# Side-chain swaps in a minibinder against a bacterial PqqD family protein

Target, a PqqD family protein: MNRLESFFTKSEKIAWRLVEEDSVLLNLDTGYYYTLNEVGRFLWESLDGKKKLSAIHKEILDHYDVDPDTAKSDVLELIDNLLKEGLVEIHESPEEGLSSPAAP

Starting 85-residue minibinder: MRSLEELLDLALANDESEEFYREFREISLEYARILRDLEPENPEEYERLLDRFIRFLYQFSRYRRGKDGKQYPSGNSIFYYYLPQ

A model of the two together, with the target as the first chain:
Amino acid sequence: MNRLESFFTKSEKIAWRLVEEDSVLLNLDTGYYYTLNEVGRFLWESLDGKKKLSAIHKEILDHYDVDPDTAKSDVLELIDNLLKEGLVEIHESPEEGLSSPAAP
Amino acid sequence: MRSLEELLDLALANDESEEFYREFREISLEYARILRDLEPENPEEYERLLDRFIRFLYQFSRYRRGKDGKQYPSGNSIFYYYLPQ
Repeated sequence: MNRLESFFTKSEKIAWRLVEEDSVLLNLDTGYYYTLNEVGRFLWESLDGKKKLSAIHKEILDHYDVDPDTAKSDVLELIDNLLKEGLVEIHESPEEGLSSPAAP
Repeated sequence: MRSLEELLDLALANDESEEFYREFREISLEYARILRDLEPENPEEYERLLDRFIRFLYQFSRYRRGKDGKQYPSGNSIFYYYLPQ
């Protein structure tokens, strides 16, 4: 499946907070941590299971003055690393991320 | 339990030795487990400890980046992020 056409959710085991301009992500199962800059934080906050990764890429282009092809490559690389580290989960459909509107 | 200040002192004394990274990993895992257990039982203490630990981790990653220059992925990415070993 093309990752740009896929949907992504944050793993439930990740605690995260904004510190200055960067986000710090902590995996509560492994103790590993990660930092993301402002643009990475924007991507991370956009991972809601409702938007395709391609839509998130376009939002990045709308908010930041970056080269579209460079941003596309960088988004794909970041998402691959987030997957490898167990920080996100991939879905083929938004329905997995859009379950019942009566969320708690 | 080892304090975060003791971990920082160990880092400065050992200058990124294998011993330091082993100790850091053990302590980070211990704190992560404590936080996981606290979240359902004492959310207020969870938030306080999480904030303290995350700020320590951020200070450490900035110290390390400035010292050895590692940033992953390297190069001209529009993102930067640190993946500790």

The site spanned the target's strands and neighbouring helices. Binder helix 2 lay along the target loop around Leu28, helix 3 crossed the strands bearing Arg17 and Tyr33, and a binder loop and strand 2 reached the target helices around Val39 and Leu78.

All structures and binding outcomes here were computed, and none was measured experimentally. Each trial was built on, and compared with, the best design so far, called the template.

## The binder's helices and strand 2

Trial 1, L29M in helix 2, ranked about the same as the template, which was retained. Binder Leu29 had rested on target Thr30, whereas methionine only grazed Thr30 and Gly31, suggesting that close packing here mattered little.

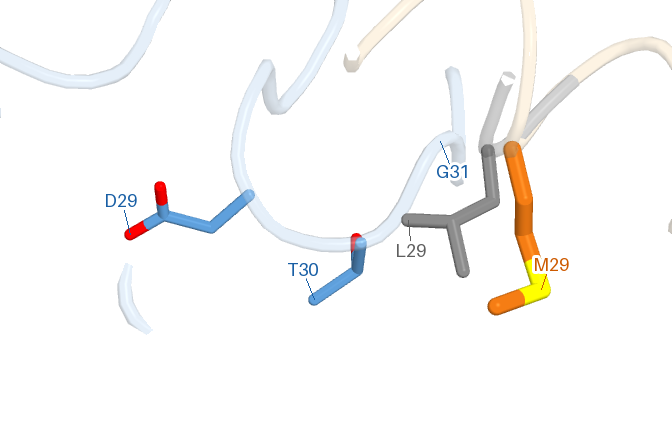
L29M near target Asp29, Thr30 and Gly31, with the old side chain gray, the new one orange and target residues blue. Only one of the repeated predictions is pictured each time, with dashes for its possible hydrogen bonds; the discussion ignores those that don't recur across predictions.

Trial 2 paired A32S in helix 2 with L57E in helix 3 and was predicted to bind worse. Serine still touched target Leu28, and glutamate stayed against target Tyr33, adding a backbone hydrogen bond. Both put polar groups into largely nonpolar contacts, so either could have been responsible.

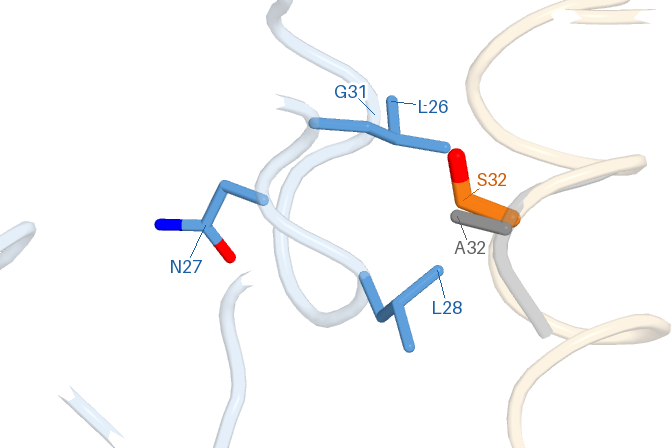
A32S beside target Leu26, Asn27, Leu28 and Gly31.

In trial 3, L83F in strand 2 ranked better and became the template. Leucine had packed only against target Tyr34, while phenylalanine also reached Leu36, Leu78, Asn81 and Leu82. The larger ring probably filled a hydrophobic space between the target's strand and helix.

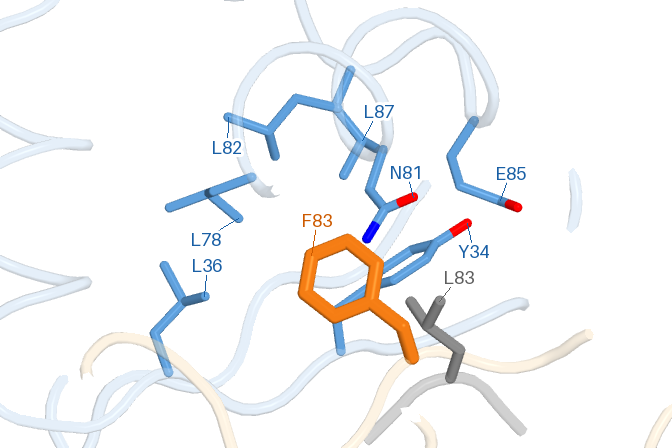
L83F among target Tyr34, Leu36, Leu78, Asn81 and Leu82.

Trial 4, L57R, had a strongly negative predicted effect. Arginine kept leucine's contact with target Tyr33 and hydrogen-bonded to the Gly31 backbone, but binder Phe83 lost target Leu36 and Leu78. Together with trial 2, this suggested that a new hydrogen bond did not repay the cost of partly burying either charge at position 57.

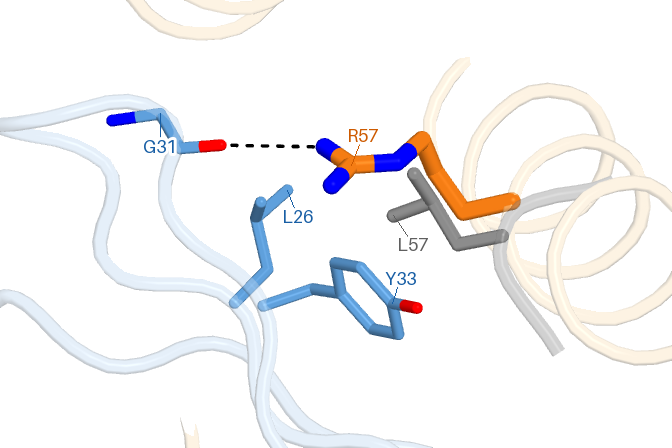
L57R with target Leu26, Gly31 and Tyr33.

Trial 5 combined R25M in helix 2 with Y46R in helix 3 and ranked far worse. Methionine preserved the packing against target Tyr32. Binder Tyr46 had brushed target Ala15, Arg17 and Leu28, and its replacement brushed only Leu28. These modest changes neither explained the large drop nor singled out one swap.

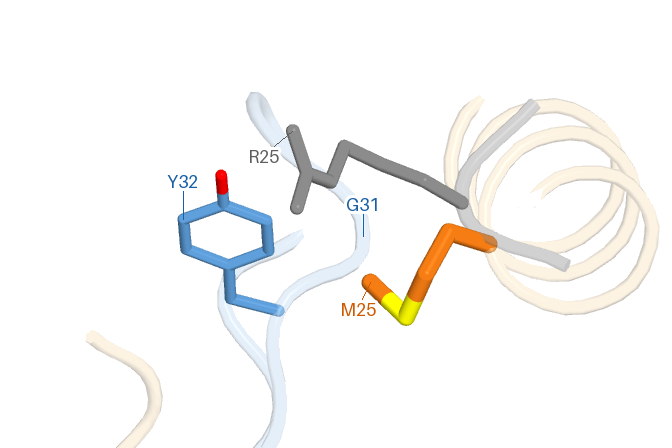
R25M next to target Gly31 and Tyr32.

With L50Y in helix 3, the design in trial 6 was far less likely to bind, by the model. Leucine had sat against target Ala15 and Arg17. The variant could not be placed reliably on the target, so its contacts were unknown, although tyrosine may have been too bulky.

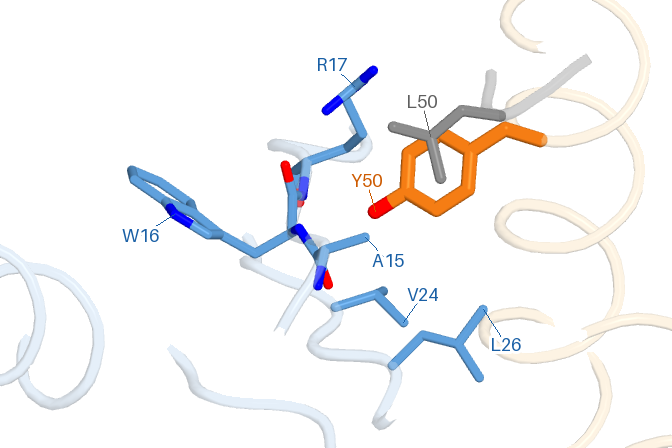
L50Y with target Ala15, Trp16, Arg17, Val24 and Leu26.

## Around target Thr35, Asn37 and Asn81

Trial 7 introduced S61F in helix 3 and Y80S in the loop, and the pair was predicted to bind better. Phenylalanine extended serine's contact with target Tyr33 to Thr35. Binder Tyr80 had touched target Leu36 and Leu78 and hydrogen-bonded to Glu77 and Asn81; the smaller serine instead paired its backbone with that of target Asn37. Binder Tyr81 took over the contacts with Leu78 and Asn81. The added aromatic packing, the rearranged loop or both may have helped, and both swaps entered the template.

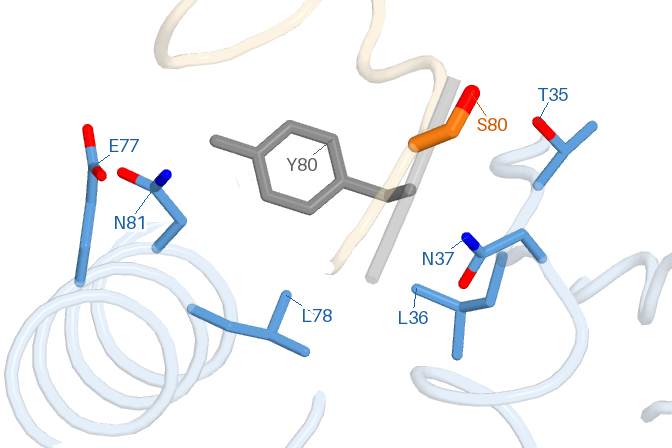
Y80S near target Leu36, Asn37, Glu77, Leu78 and Asn81.

Trial 8, Y81K in strand 2, ranked worse. Tyrosine had lain against target Leu36 and Leu78 and hydrogen-bonded to Asn81, whereas lysine found no lasting partner. The binder shifted, and its Ile78 lost target Asn37, Val39 and Val66, so the ring probably helped hold this segment in place.

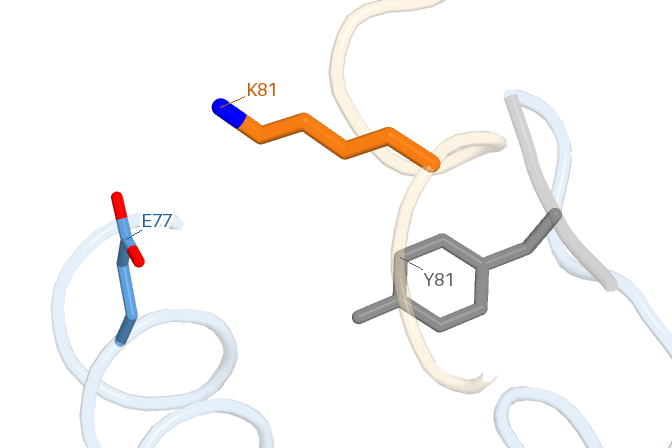
Y81K near target Glu77, with the old binder overlaid on the new pose.

## The face of the target's strands

In trial 9, F24H in helix 2 was predicted to bind far worse. Both rings touched target Tyr33, and elsewhere in the helix one hydrogen bond to the target was gained and another lost. The smaller, more polar histidine was presumably a poorer partner for the tyrosine, even though the contact survived.

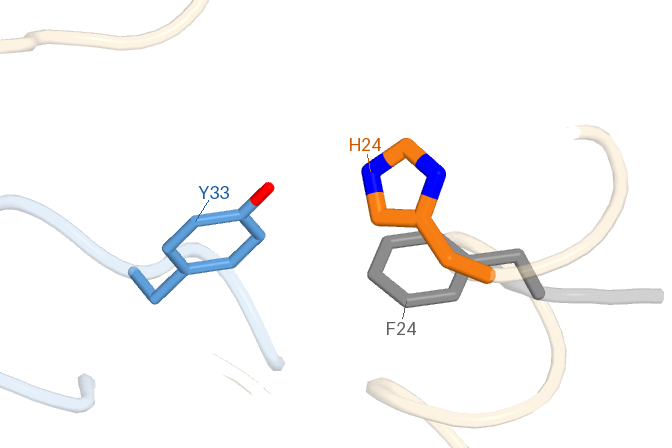
F24H beside target Tyr33.

Trial 10, E39D in helix 2 with L50F, also ranked far worse. Aspartate lost glutamate's faint contact with target Leu28. Phenylalanine kept target Ala15 and Arg17 and added Trp16 and Leu26, while binder Ile54 lost Trp16. Crowding by an aromatic ring would fit both this result and L50Y, though E39D may have contributed.

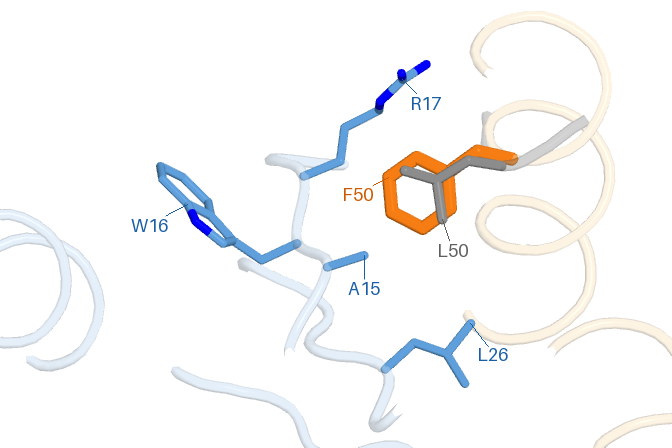
L50F with target Ala15, Trp16, Arg17 and Leu26.

Trial 11 joined F24N to P84E in strand 2, with a negative predicted effect. Asparagine gave up the packing against target Tyr33. Proline had touched target Tyr32 and Tyr34, while glutamate touched Tyr32 and Tyr33 and hydrogen-bonded to the latter's backbone. Loss of the hydrophobic ring at binder position 24 was a plausible cause, as in trial 9, but the swaps were not separated.

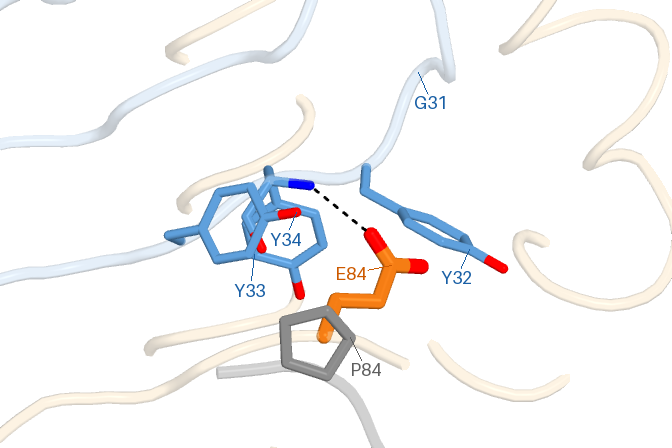
P84E along target Gly31, Tyr32, Tyr33 and Tyr34.

## The binder's loop and helix 2

Trial 12, I78D in the loop, made binding less likely, by the model. Isoleucine had nestled among target Val39, Val66, Ala71 and Asp74. Aspartate instead hydrogen-bonded to target Thr35 in a shifted pose, and binder Phe79 left target Val39 and Gly40. A carboxylate was probably ill suited to a nonpolar patch bordered by an acidic residue.

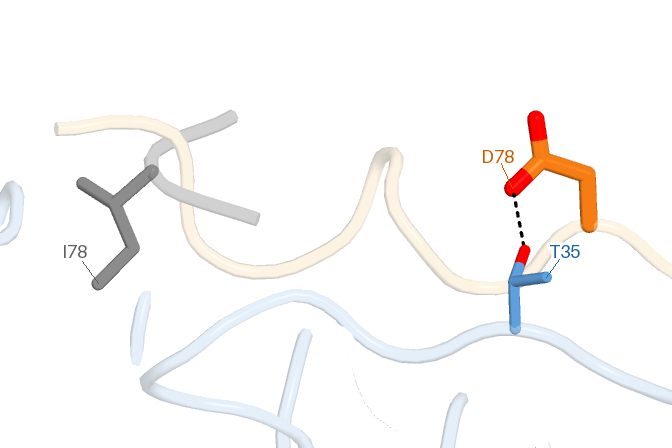
I78D near target Thr35, with the old binder overlaid on the new pose.

In trial 13, F20V in helix 2 ranked better and was carried forward. Neither side chain consistently touched the target. Binder Ser28 gained a hydrogen bond to the target Gly31 backbone and binder Leu57 reached target Val24, while binder Arg36 lost its salt bridge to target Asp29. The benefit was presumably indirect, perhaps through the seating of the helices.

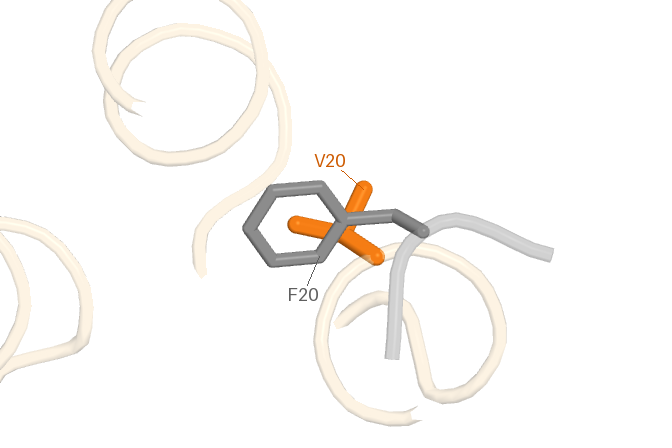
F20V, with no target residue near enough to be drawn.

Trial 14, A32E, was predicted to bind far worse. Alanine had fitted against target Leu28, whereas glutamate hydrogen-bonded to the backbone of target Gly31. Binder Arg25 and Ser28 lost their own hydrogen bonds to that stretch of backbone. A preference for a small nonpolar residue would fit both this trial and the one containing A32S.

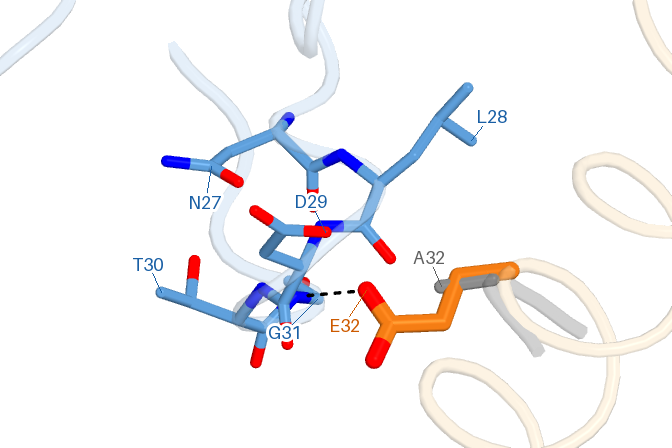
A32E beside target residues Asn27 through Gly31.

The predicted effect of S74G, a loop swap in trial 15, was negative. Neither residue held a contact with the target, and scattered changes elsewhere offered no clear explanation. Glycine may have made the loop too flexible.

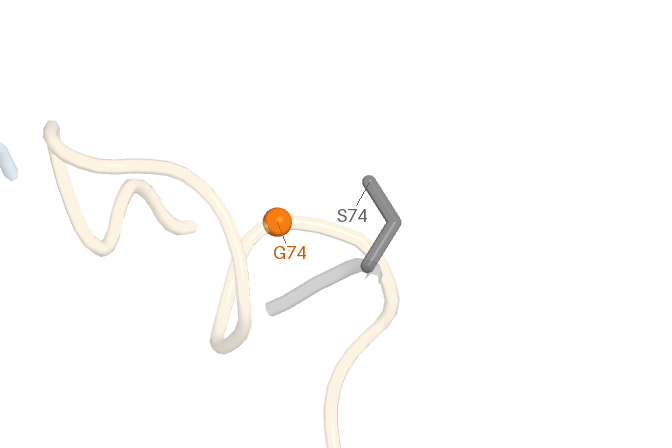
S74G, with the old binder overlaid on the new pose and no target residue close enough to show.

Trial 16 combined R25Y and R36H in helix 2 and ranked far worse. Tyrosine kept the packing against target Tyr32 and the hydrogen bond to the Thr30 backbone, but lost the bond to Gly31. Histidine still touched target Leu28 without bonding to its backbone. Arginine's long, flexible side chain may have reached these carbonyls more easily, although neither swap was tested alone.

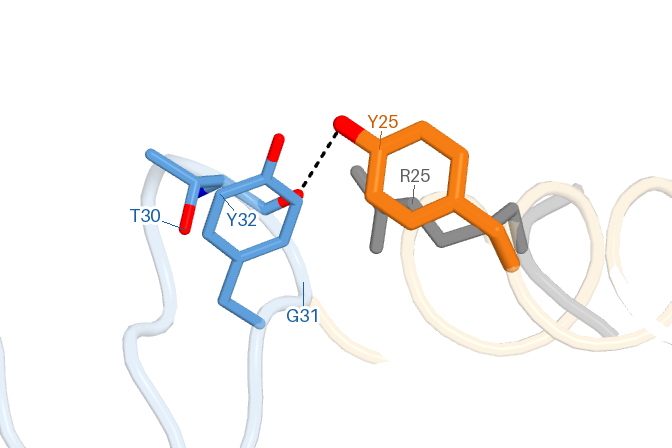
R25Y with target Thr30, Gly31 and Tyr32.

## The whole interface

The best design came from trial 13, carried F20V, S61F, Y80S and L83F, and ranked far better than the start, with a confidently predicted interface.

Its sequence: MRSLEELLDLALANDESEEVYREFREISLEYARILRDLEPENPEEYERLLDRFIRFLYQFFRYRRGKDGKQYPSGNSIFSYYFPQ

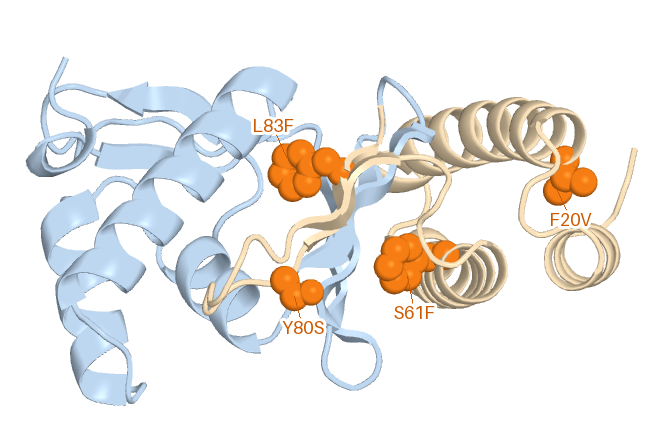
The final complex, with the target pale blue, the binder pale orange and side chains that differ from the start as orange spheres.

Over the target's strands, the predictions favored hydrophobic binder residues of suitable size: Phe24 and Leu57 against target Tyr33, and Leu50 against target Ala15 and Arg17. Binder Phe61 and Ser80 were favored as a pair. Salt bridges from binder Glu47 and Arg62 to target Arg17 and Glu20 flanked this surface but were never tested.

Toward the target's helices, the predictions favored an aliphatic residue at binder position 78 and aromatic rings at 81 and 83, with L83F the clearest gain from direct packing. Beside the target's Leu28 loop, they favored a small binder Ala32 and, on the evidence of paired swaps only, arginines at 25 and 36. Away from direct contact, valine was preferred to phenylalanine at binder position 20, and serine to glycine at 74.

The changes to avoid, by the model, were polar or charged side chains in the hydrophobic contacts and aromatic rings at binder position 50. Several such designs gained a hydrogen bond or extra packing and still ranked worse.